Side-chain substitutions in a nanobody modelled against an Asp23/Gls24 family protein

The target was an Asp23/Gls24 family envelope stress response protein from Erysipelotrichaceae.

Target sequence: MAQDYVVLNEKNENGLIAINKTVFKSIAEISIDDIENAIRVPQARFTKPLTVKVDDNQLHITADIKVKYGANVAATCELVQNKIYENIVFMTGFKPADVTVNVIDFEI

Starting nanobody, numbered sequentially along the chain: QVQLQESGGGLVQAGGSLRLSCAASGSISGIALWGWYRQAPGKQREFVAISLGTRTLYAGSVKGRFTISRDNAKNTVYLQMNSLEPEDTAVYYCNVQQGSDEYWGQGTQVTVSA

Predicted complex (target, then binder):
């Protein structure tokens, strides 16, 4: 079931704690900006470079990035993937089900 | 409905310190995302720091020099800026994300002279 939030706790007499998927989007954007050879693609009318989906309380993140010309592509993607995962776990305690990084172009 | 008001900006010499404050005029959840962003003339707005619960993240360019903190009783977030450099000159904006809502302040100018 698609959701706009992730639930952090089991429901109890005090209710639920939930984090909106826009928080995860912000953390992912920040994470990409921290990787030297990765370039965040701005969102535009026909471009949605960062997708956050929550389905059955599973967090899925897809990031489309550019990589600096001459950089190691595989290493850069791994750094981005790890940074997004690590920052989300650090900030929220919630583990993403997956983090997908796509290289859509190169920047000189 | 939440309104944010930044204060504490000003002119300071390189190496100096400033403390920014952002007071919210409504109820803010303990799991709201608080943030500081900045925009220098001719540049895009960039991330400075965020706070969620007890956790914080910083932009690499300010890590070790800037500290974000919160006072939940005063509904206020702070940015302590130490060892300021001319490159830190910008308008600083407070941001809060709560539920599906996002709020921005009007900004406060920070100017660091050489």
């Amino acid at each position: 079931m698609a959701q706009d939030y992730v639930v952090l706790n089991e429901k109890n007499e005090n209710g639920l704690i939930a984090i909106n998927k826009t928080v995860f989007k912000s953390i992912a954007e920040i994470s990409i900006d921290d990787i030297e050879n990765a370039i965040r693609v701005p969102q535009a009318r026909f471009t949605k470079p960062l997708t956050v989906k929550v389905d059955d309380n599973q967090l899925h993140i897809t990031a489309d990035i550019k990589v600096k010309y001459g950089a190691n592509v595989a290493a850069t993607c791994e750094l981005v993937q790890n940074k997004i995962y690590e920052n989300i776990v650090f900030m929220t305690g919630f583990k993403p089900a997956d983090v997908t990084v796509n290289v859509i172009d190169f920047e000189i | 409905q939440v309104q944010l008001q930044e204060s504490g900006g000003g002119l300071v010499q390189a190496g100096g310190s400033l403390r920014l404050s952002c007071a919210a005029s409504g109820s803010i959840s303990g799991i709201a995302l608080w943030g500081w962003y900045r925009q220098a003339p001719g540049k895009q707005r960039e991330f400075v720091a965020i706070s969620l619960g007890t956790r914080t993240l910083y932009a690499g360019s300010v890590k070790g020099r800037f500290t974000i903190s919160r006072d939940n009783a005063k509904n206020t977030v702070y940015l302590q800026m130490n060892s300021l450099e001319p490159e830190d000159t910008a308008v600083y904006y407070c941001n809060v994300q709560q539920g599906s809502d996002e709020y921005w302040g009007q900004g406060t100018q920070v100017t660091v002279s050489a």

All structures and changes in binding described here were predicted by a computational model, and none was measured.

1. The starting nanobody served as the first template, the design on which a variant was built and against which it was compared. R55E reversed the charge of a CDR2 residue that lay against F90 and M91 in a target helix. This substitution was predicted to reduce affinity and was discarded. The glutamate reached the same residues, so the contacts alone did not explain the result. Arginine's longer chain or positive charge may have suited this surface better.

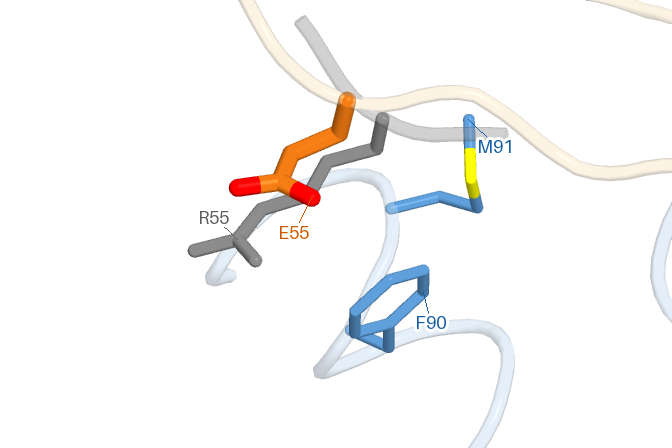
Nanobody substitution R55E beside target F90 and M91, with the old side chain in gray, the new one in orange and the target's residues in blue. In every panel, a dashed line is a polar contact in that particular model; the discussion ignores those that don't recur across predictions.

2. L52S placed a small, polar serine in CDR2, where leucine had rested on target M91. On the model's prediction, it would make binding much weaker, and the template was kept. The variant could not be placed on the target with confidence. Serine probably offered too little nonpolar surface to replace the leucine against the methionine.

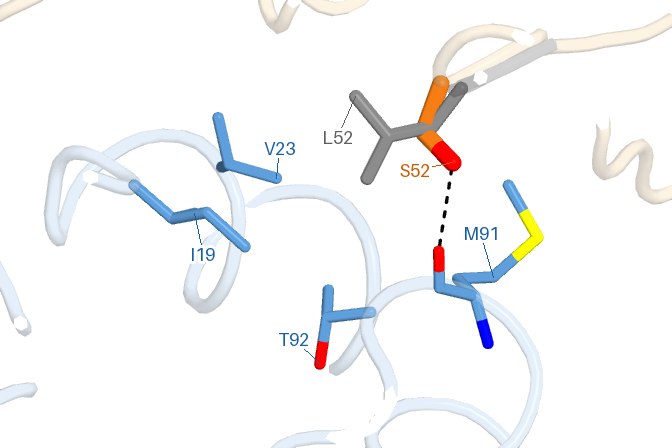
Substitution L52S, shown with target I19, V23, M91 and T92.

3. The next variant carried I31E in CDR1, at an isoleucine that leaned on I17 in a target loop. It was predicted to bind about as tightly as the template and was not adopted. The glutamate only grazed target I17 and A18. Since a charged residue could replace a hydrophobic one at little apparent cost, this contact was probably peripheral.

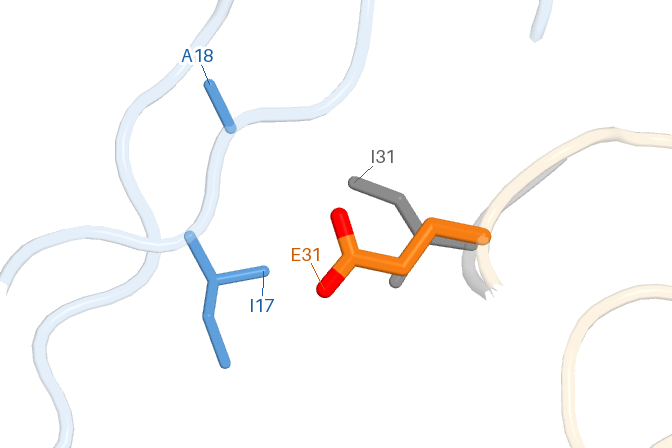
Substitution I31E, shown with target I17 and A18.

4. S100Q lengthened a CDR3 serine that had only brushed N20 in a target strand. Compared with the template, the variant was predicted to have lower affinity, and the serine was retained. Glutamine made the same marginal contact with target N20. Its extra length brought no evident benefit, but the contacts gave no clear reason for a loss.

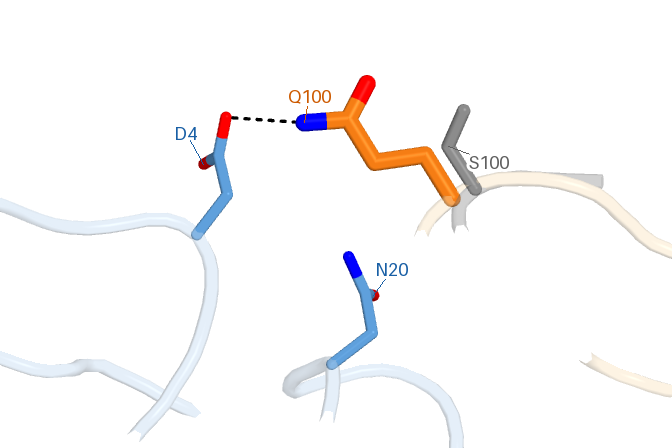
Substitution S100Q, shown with target D4 and N20.

5. S100T added a methyl group to the same serine at the edge of target N20, preserving its hydroxyl. The calculation indicated that this would weaken binding, so the template was unchanged. Threonine skimmed target Y5 as well as N20. Light contact with more of the target was apparently no advantage, and the cause of the decline remained unclear.

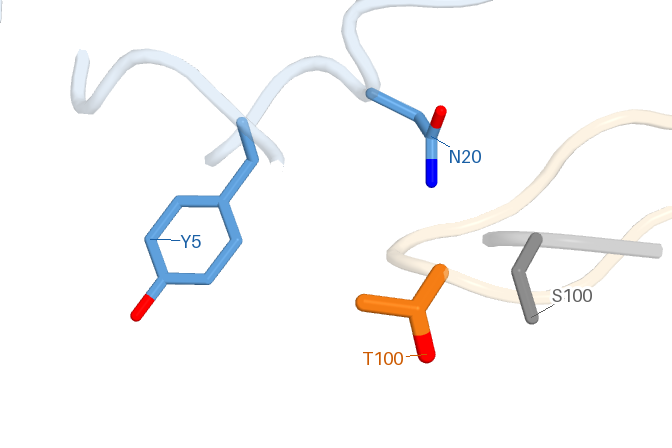
Substitution S100T, shown with target Y5 and N20.

6. T56S removed a methyl group from a CDR2 threonine in slight contact with target F90 and M91. The resulting nanobody was predicted to be a tighter binder and became the new template. Serine touched the same residues just as lightly, so no new interaction accounted for the gain. An unbranched residue may have let the loop settle more easily, given that its neighbours R55 and L57 both bore on target M91.

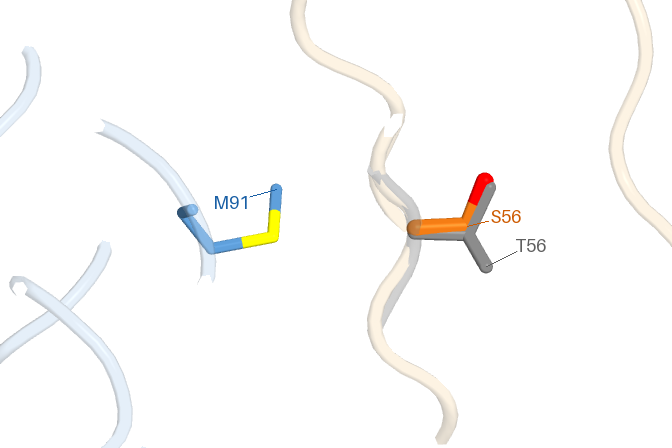
Substitution T56S, shown with target M91.

7. On the template carrying T56S, L52V shortened the leucine lying against target M91 while keeping the position hydrophobic. It was predicted to reduce affinity sharply and was rejected. Valine still met target M91, and the nanobody's R55 even gained a hydrogen bond to the backbone of target F90. Together with the serine variant, this suggested that position 52 needed reach as well as nonpolar character. Valine, which branches close to the backbone, probably filled the space less well.

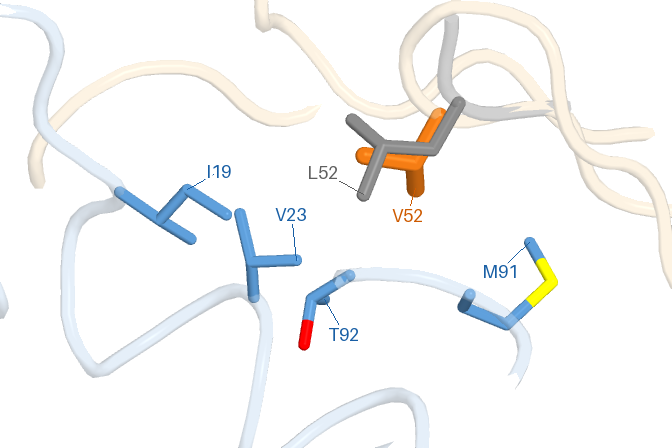
Substitution L52V, shown with target I19, V23, M91 and T92.

8. L52F exchanged the same leucine, again resting on target M91, for an aromatic residue. On this prediction, binding would be essentially no different, and leucine stayed in the template. The phenylalanine ring spread across target I19, V23, M91 and T92. The series at this position was consistent with a minimum size, met by leucine, beyond which broader contact brought no net return.

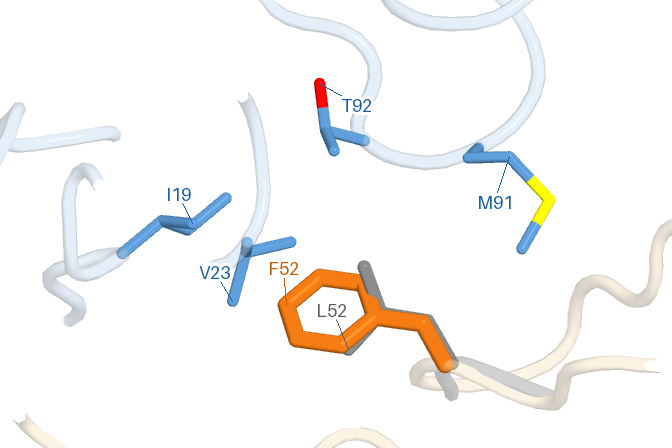
Substitution L52F, shown with target I19, V23, M91 and T92.

9. S100Q was evaluated again, now alongside T56S, with the original serine still just touching target N20. The variant was predicted to be a looser binder than the template and was set aside. This time the glutamine formed a hydrogen bond to target D4. Such a bond, if exposed, would largely replace bonds to water and could restrict a flexible side chain, which may explain why it did not help.

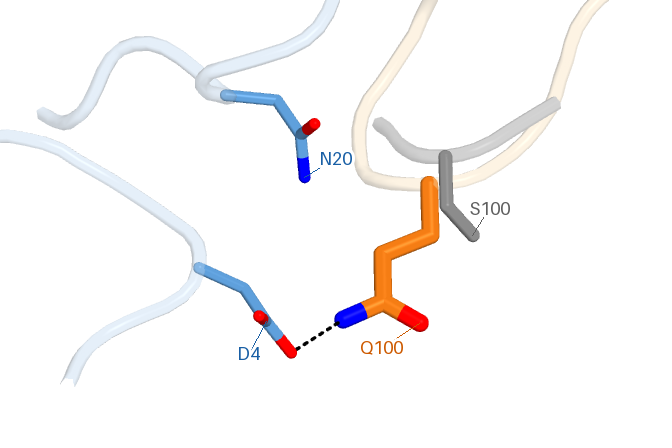
Substitution S100Q on the T56S template, shown with target D4 and N20.

10. Q97L replaced a CDR3 glutamine that was hydrogen-bonded to T22 and S26 in a target helix. The substitution was predicted to enhance affinity and was carried forward with T56S. Leucine could not form those bonds and instead sat against target T22. A nonpolar side chain can cover the methyl group of threonine without the cost of stripping water from an amide, and this may have outweighed the lost polar interactions.

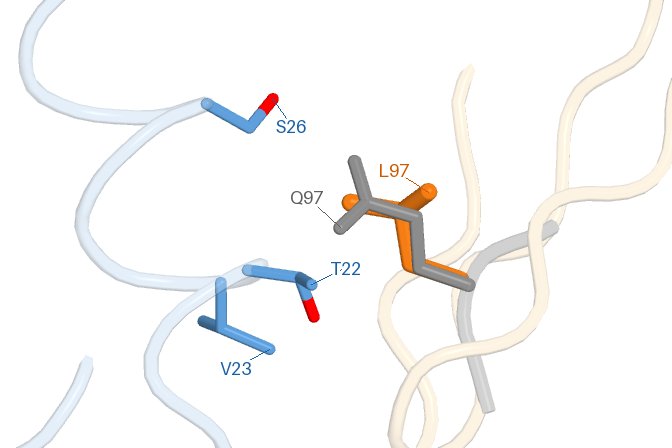
Substitution Q97L, shown with target T22, V23 and S26.

11. E102D shortened an acidic CDR3 residue that had no persistent contact with the target. According to the model, it would leave binding about the same, and it was not taken up. Aspartate likewise stayed clear of the target. A neutral result was reasonable for a substitution that conserved charge and lay outside the contact surface.

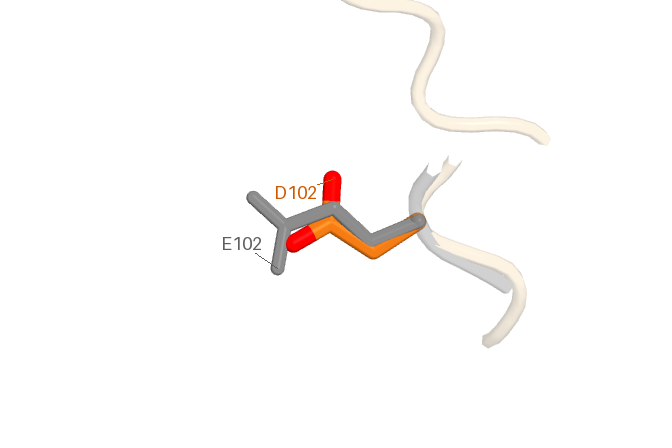
Substitution E102D, with no target residue near enough to be drawn.

12. L33D introduced a carboxylate into CDR1, in place of a leucine that lay on V23 in a target helix. The variant was predicted to be a far looser binder than the template and was discarded. The model found no reliable arrangement for the complex. A short, charged side chain would probably lose both the hydrophobic contact and its own hydration, because valine offers it no polar partner.

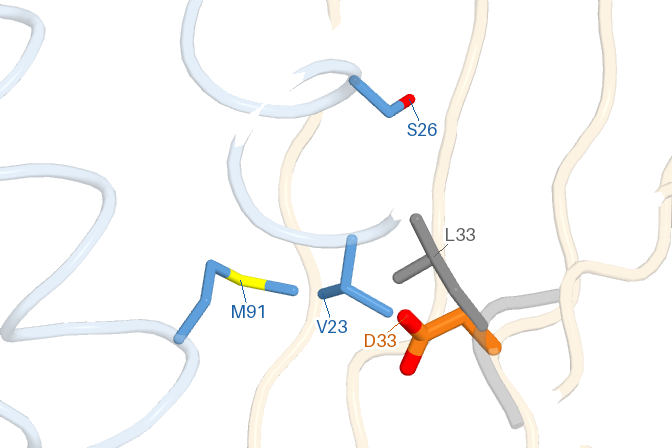
Substitution L33D, with the variant overlaid on the template's pose beside target V23, S26 and M91.

13. W34Y exchanged one aromatic residue for another at a CDR1 position that did not steadily touch the target. It was predicted to preserve affinity, and the template kept its tryptophan. Tyrosine made no lasting contact either. Any structural role the tryptophan had within the nanobody seemed to be served about equally well by the smaller ring.

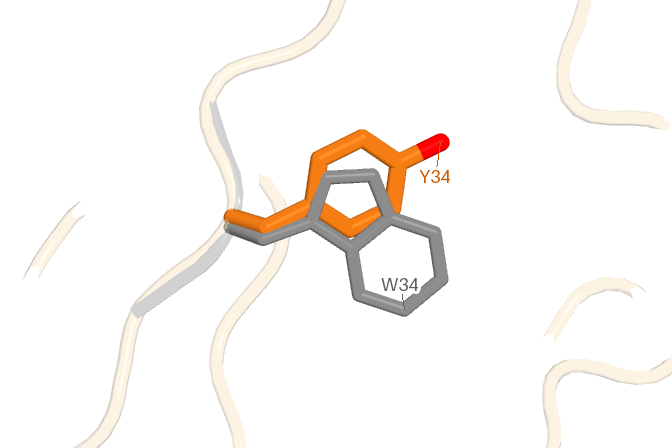
Substitution W34Y, with no target residue near enough to be drawn.

14. G53L added a hydrophobic side chain at a CDR2 glycine that had made no regular contact with the target. On this prediction, it would make binding stronger, and it joined T56S and Q97L in the template. The new leucine just reached L8 in a target loop. So light a contact explained the gain only in part at best. Replacing a flexible glycine may also have steadied the loop next to the nanobody's L52.

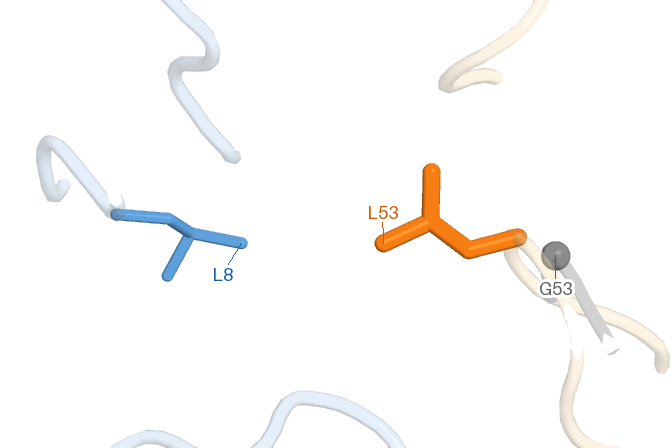
Substitution G53L, shown with target L8.

15. S100V put a nonpolar residue in place of the CDR3 serine, which in this template brushed target N20 and T22. The resulting nanobody was predicted to bind about as tightly as the template, which was left unchanged. Valine had similarly faint contact with both residues. Its similarity in shape to threonine argued against a simple size limit, although the two were evaluated on different templates. No replacement at position 100 had improved on serine in the predictions.

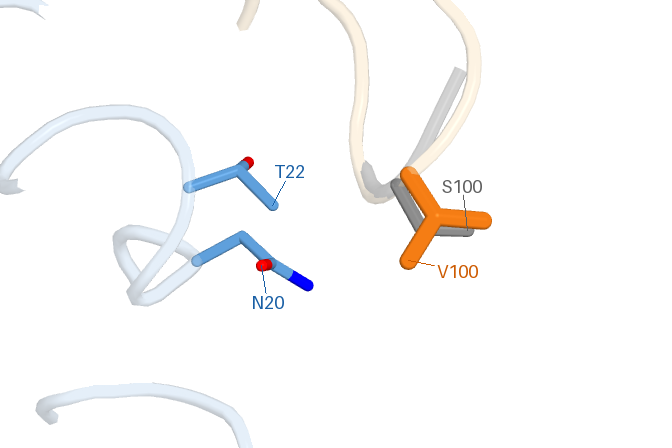
Substitution S100V, shown with target N20 and T22.

16. R55W placed a bulky indole in CDR2, where arginine had stretched along target F90 and M91. Relative to the template, it was predicted to lower affinity, and arginine was retained. Tryptophan lay against target M91 and T92, while the nanobody's L57 picked up contact with target F90. Since both an acidic and an aromatic replacement had fared worse in the model, the position may have favored arginine's combination of length, flexibility and positive charge.

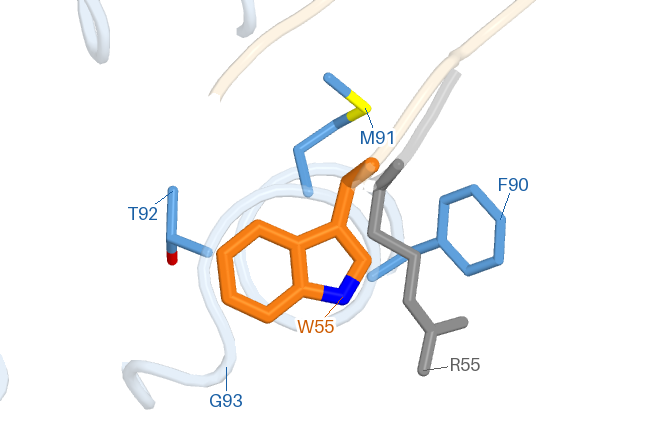
Substitution R55W, shown with target F90, M91, T92 and G93.

17. L33R substituted a long, basic side chain for the CDR1 leucine in contact with target V23. The model indicated that binding would become much weaker, and the variant was dropped. As with aspartate, no dependable position on the target emerged. The similar outcome with opposite charges suggested that the difficulty lay in bringing any charged group against this nonpolar part of the helix.

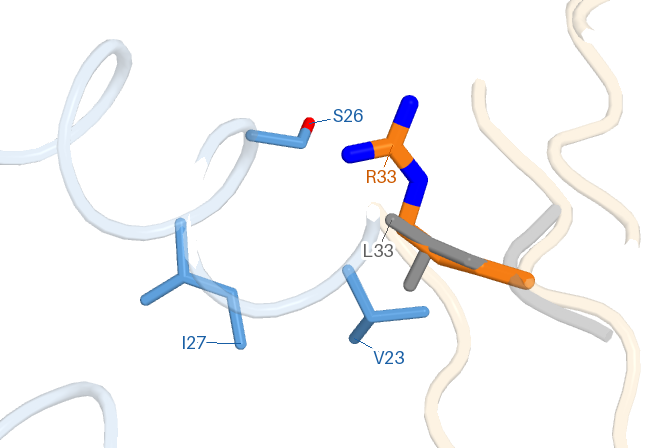
Substitution L33R, with the variant overlaid on the template's pose beside target V23, S26 and I27.

18. L33M replaced the same leucine on target V23 with an unbranched, uncharged side chain. The variant was predicted to be about as tight a binder as the template and was not carried forward. Methionine maintained the contact with target V23 and extended to I27. Set beside the charged variants, this implied that hydrophobic character mattered more at position 33 than exact shape.

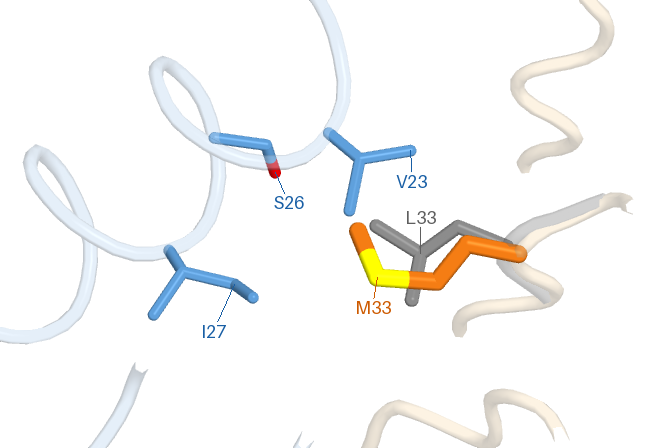
Substitution L33M, shown with target V23, S26 and I27.

The best design overall combined G53L, T56S and Q97L. It was predicted to bind much more tightly than the starting nanobody, and its interface was modelled with confidence.

Final nanobody: QVQLQESGGGLVQAGGSLRLSCAASGSISGIALWGWYRQAPGKQREFVAISLLTRSLYAGSVKGRFTISRDNAKNTVYLQMNSLEPEDTAVYYCNVLQGSDEYWGQGTQVTVSA

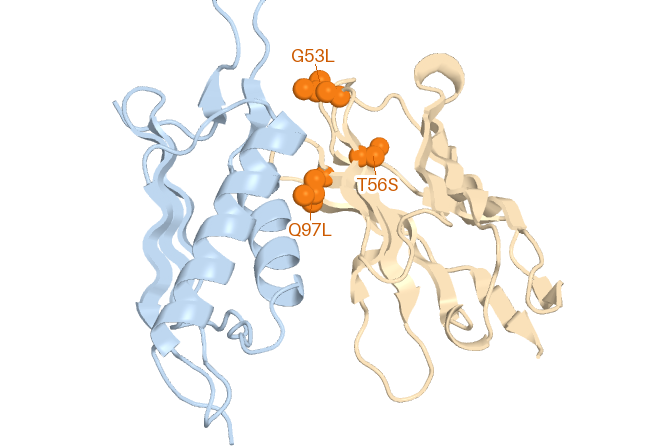
The final complex, with the target in pale blue, the nanobody in pale orange and the side chains that differ from the start as orange spheres.

Taken together, the predictions favored a binder that covers the largely nonpolar helical surface formed by target V23, I30, F90 and M91. In the final model, nanobody residues I50, L52, R55 and L57 converged on target M91, with R55 also lying against target F90 and L57 against target N87. The nanobody's F47 and I50 covered target I30, its L33 rested on target V23, and the backbone of its G99 formed a hydrogen bond to target T22. Positions 47, 50, 57 and 99 were never varied, so their side-chain preferences remained untested.

The clearest predicted requirements were a hydrophobic residue at nanobody position 33, either leucine or methionine, and a sufficiently large one at position 52, either leucine or phenylalanine. Arginine was preferred at 55. Around this core the model favored serine at 56 and leucine at 53 and 97, although none of these was a principal contact in the final complex. Positions 31, 34 and 102 tolerated the substitutions tried. The predictions argued most strongly against a charge at 33 or a short side chain at 52, and also against glutamate or tryptophan at 55 and glutamine or threonine at 100. Additional hydrogen bonds or broader contact did not by themselves signal higher predicted affinity.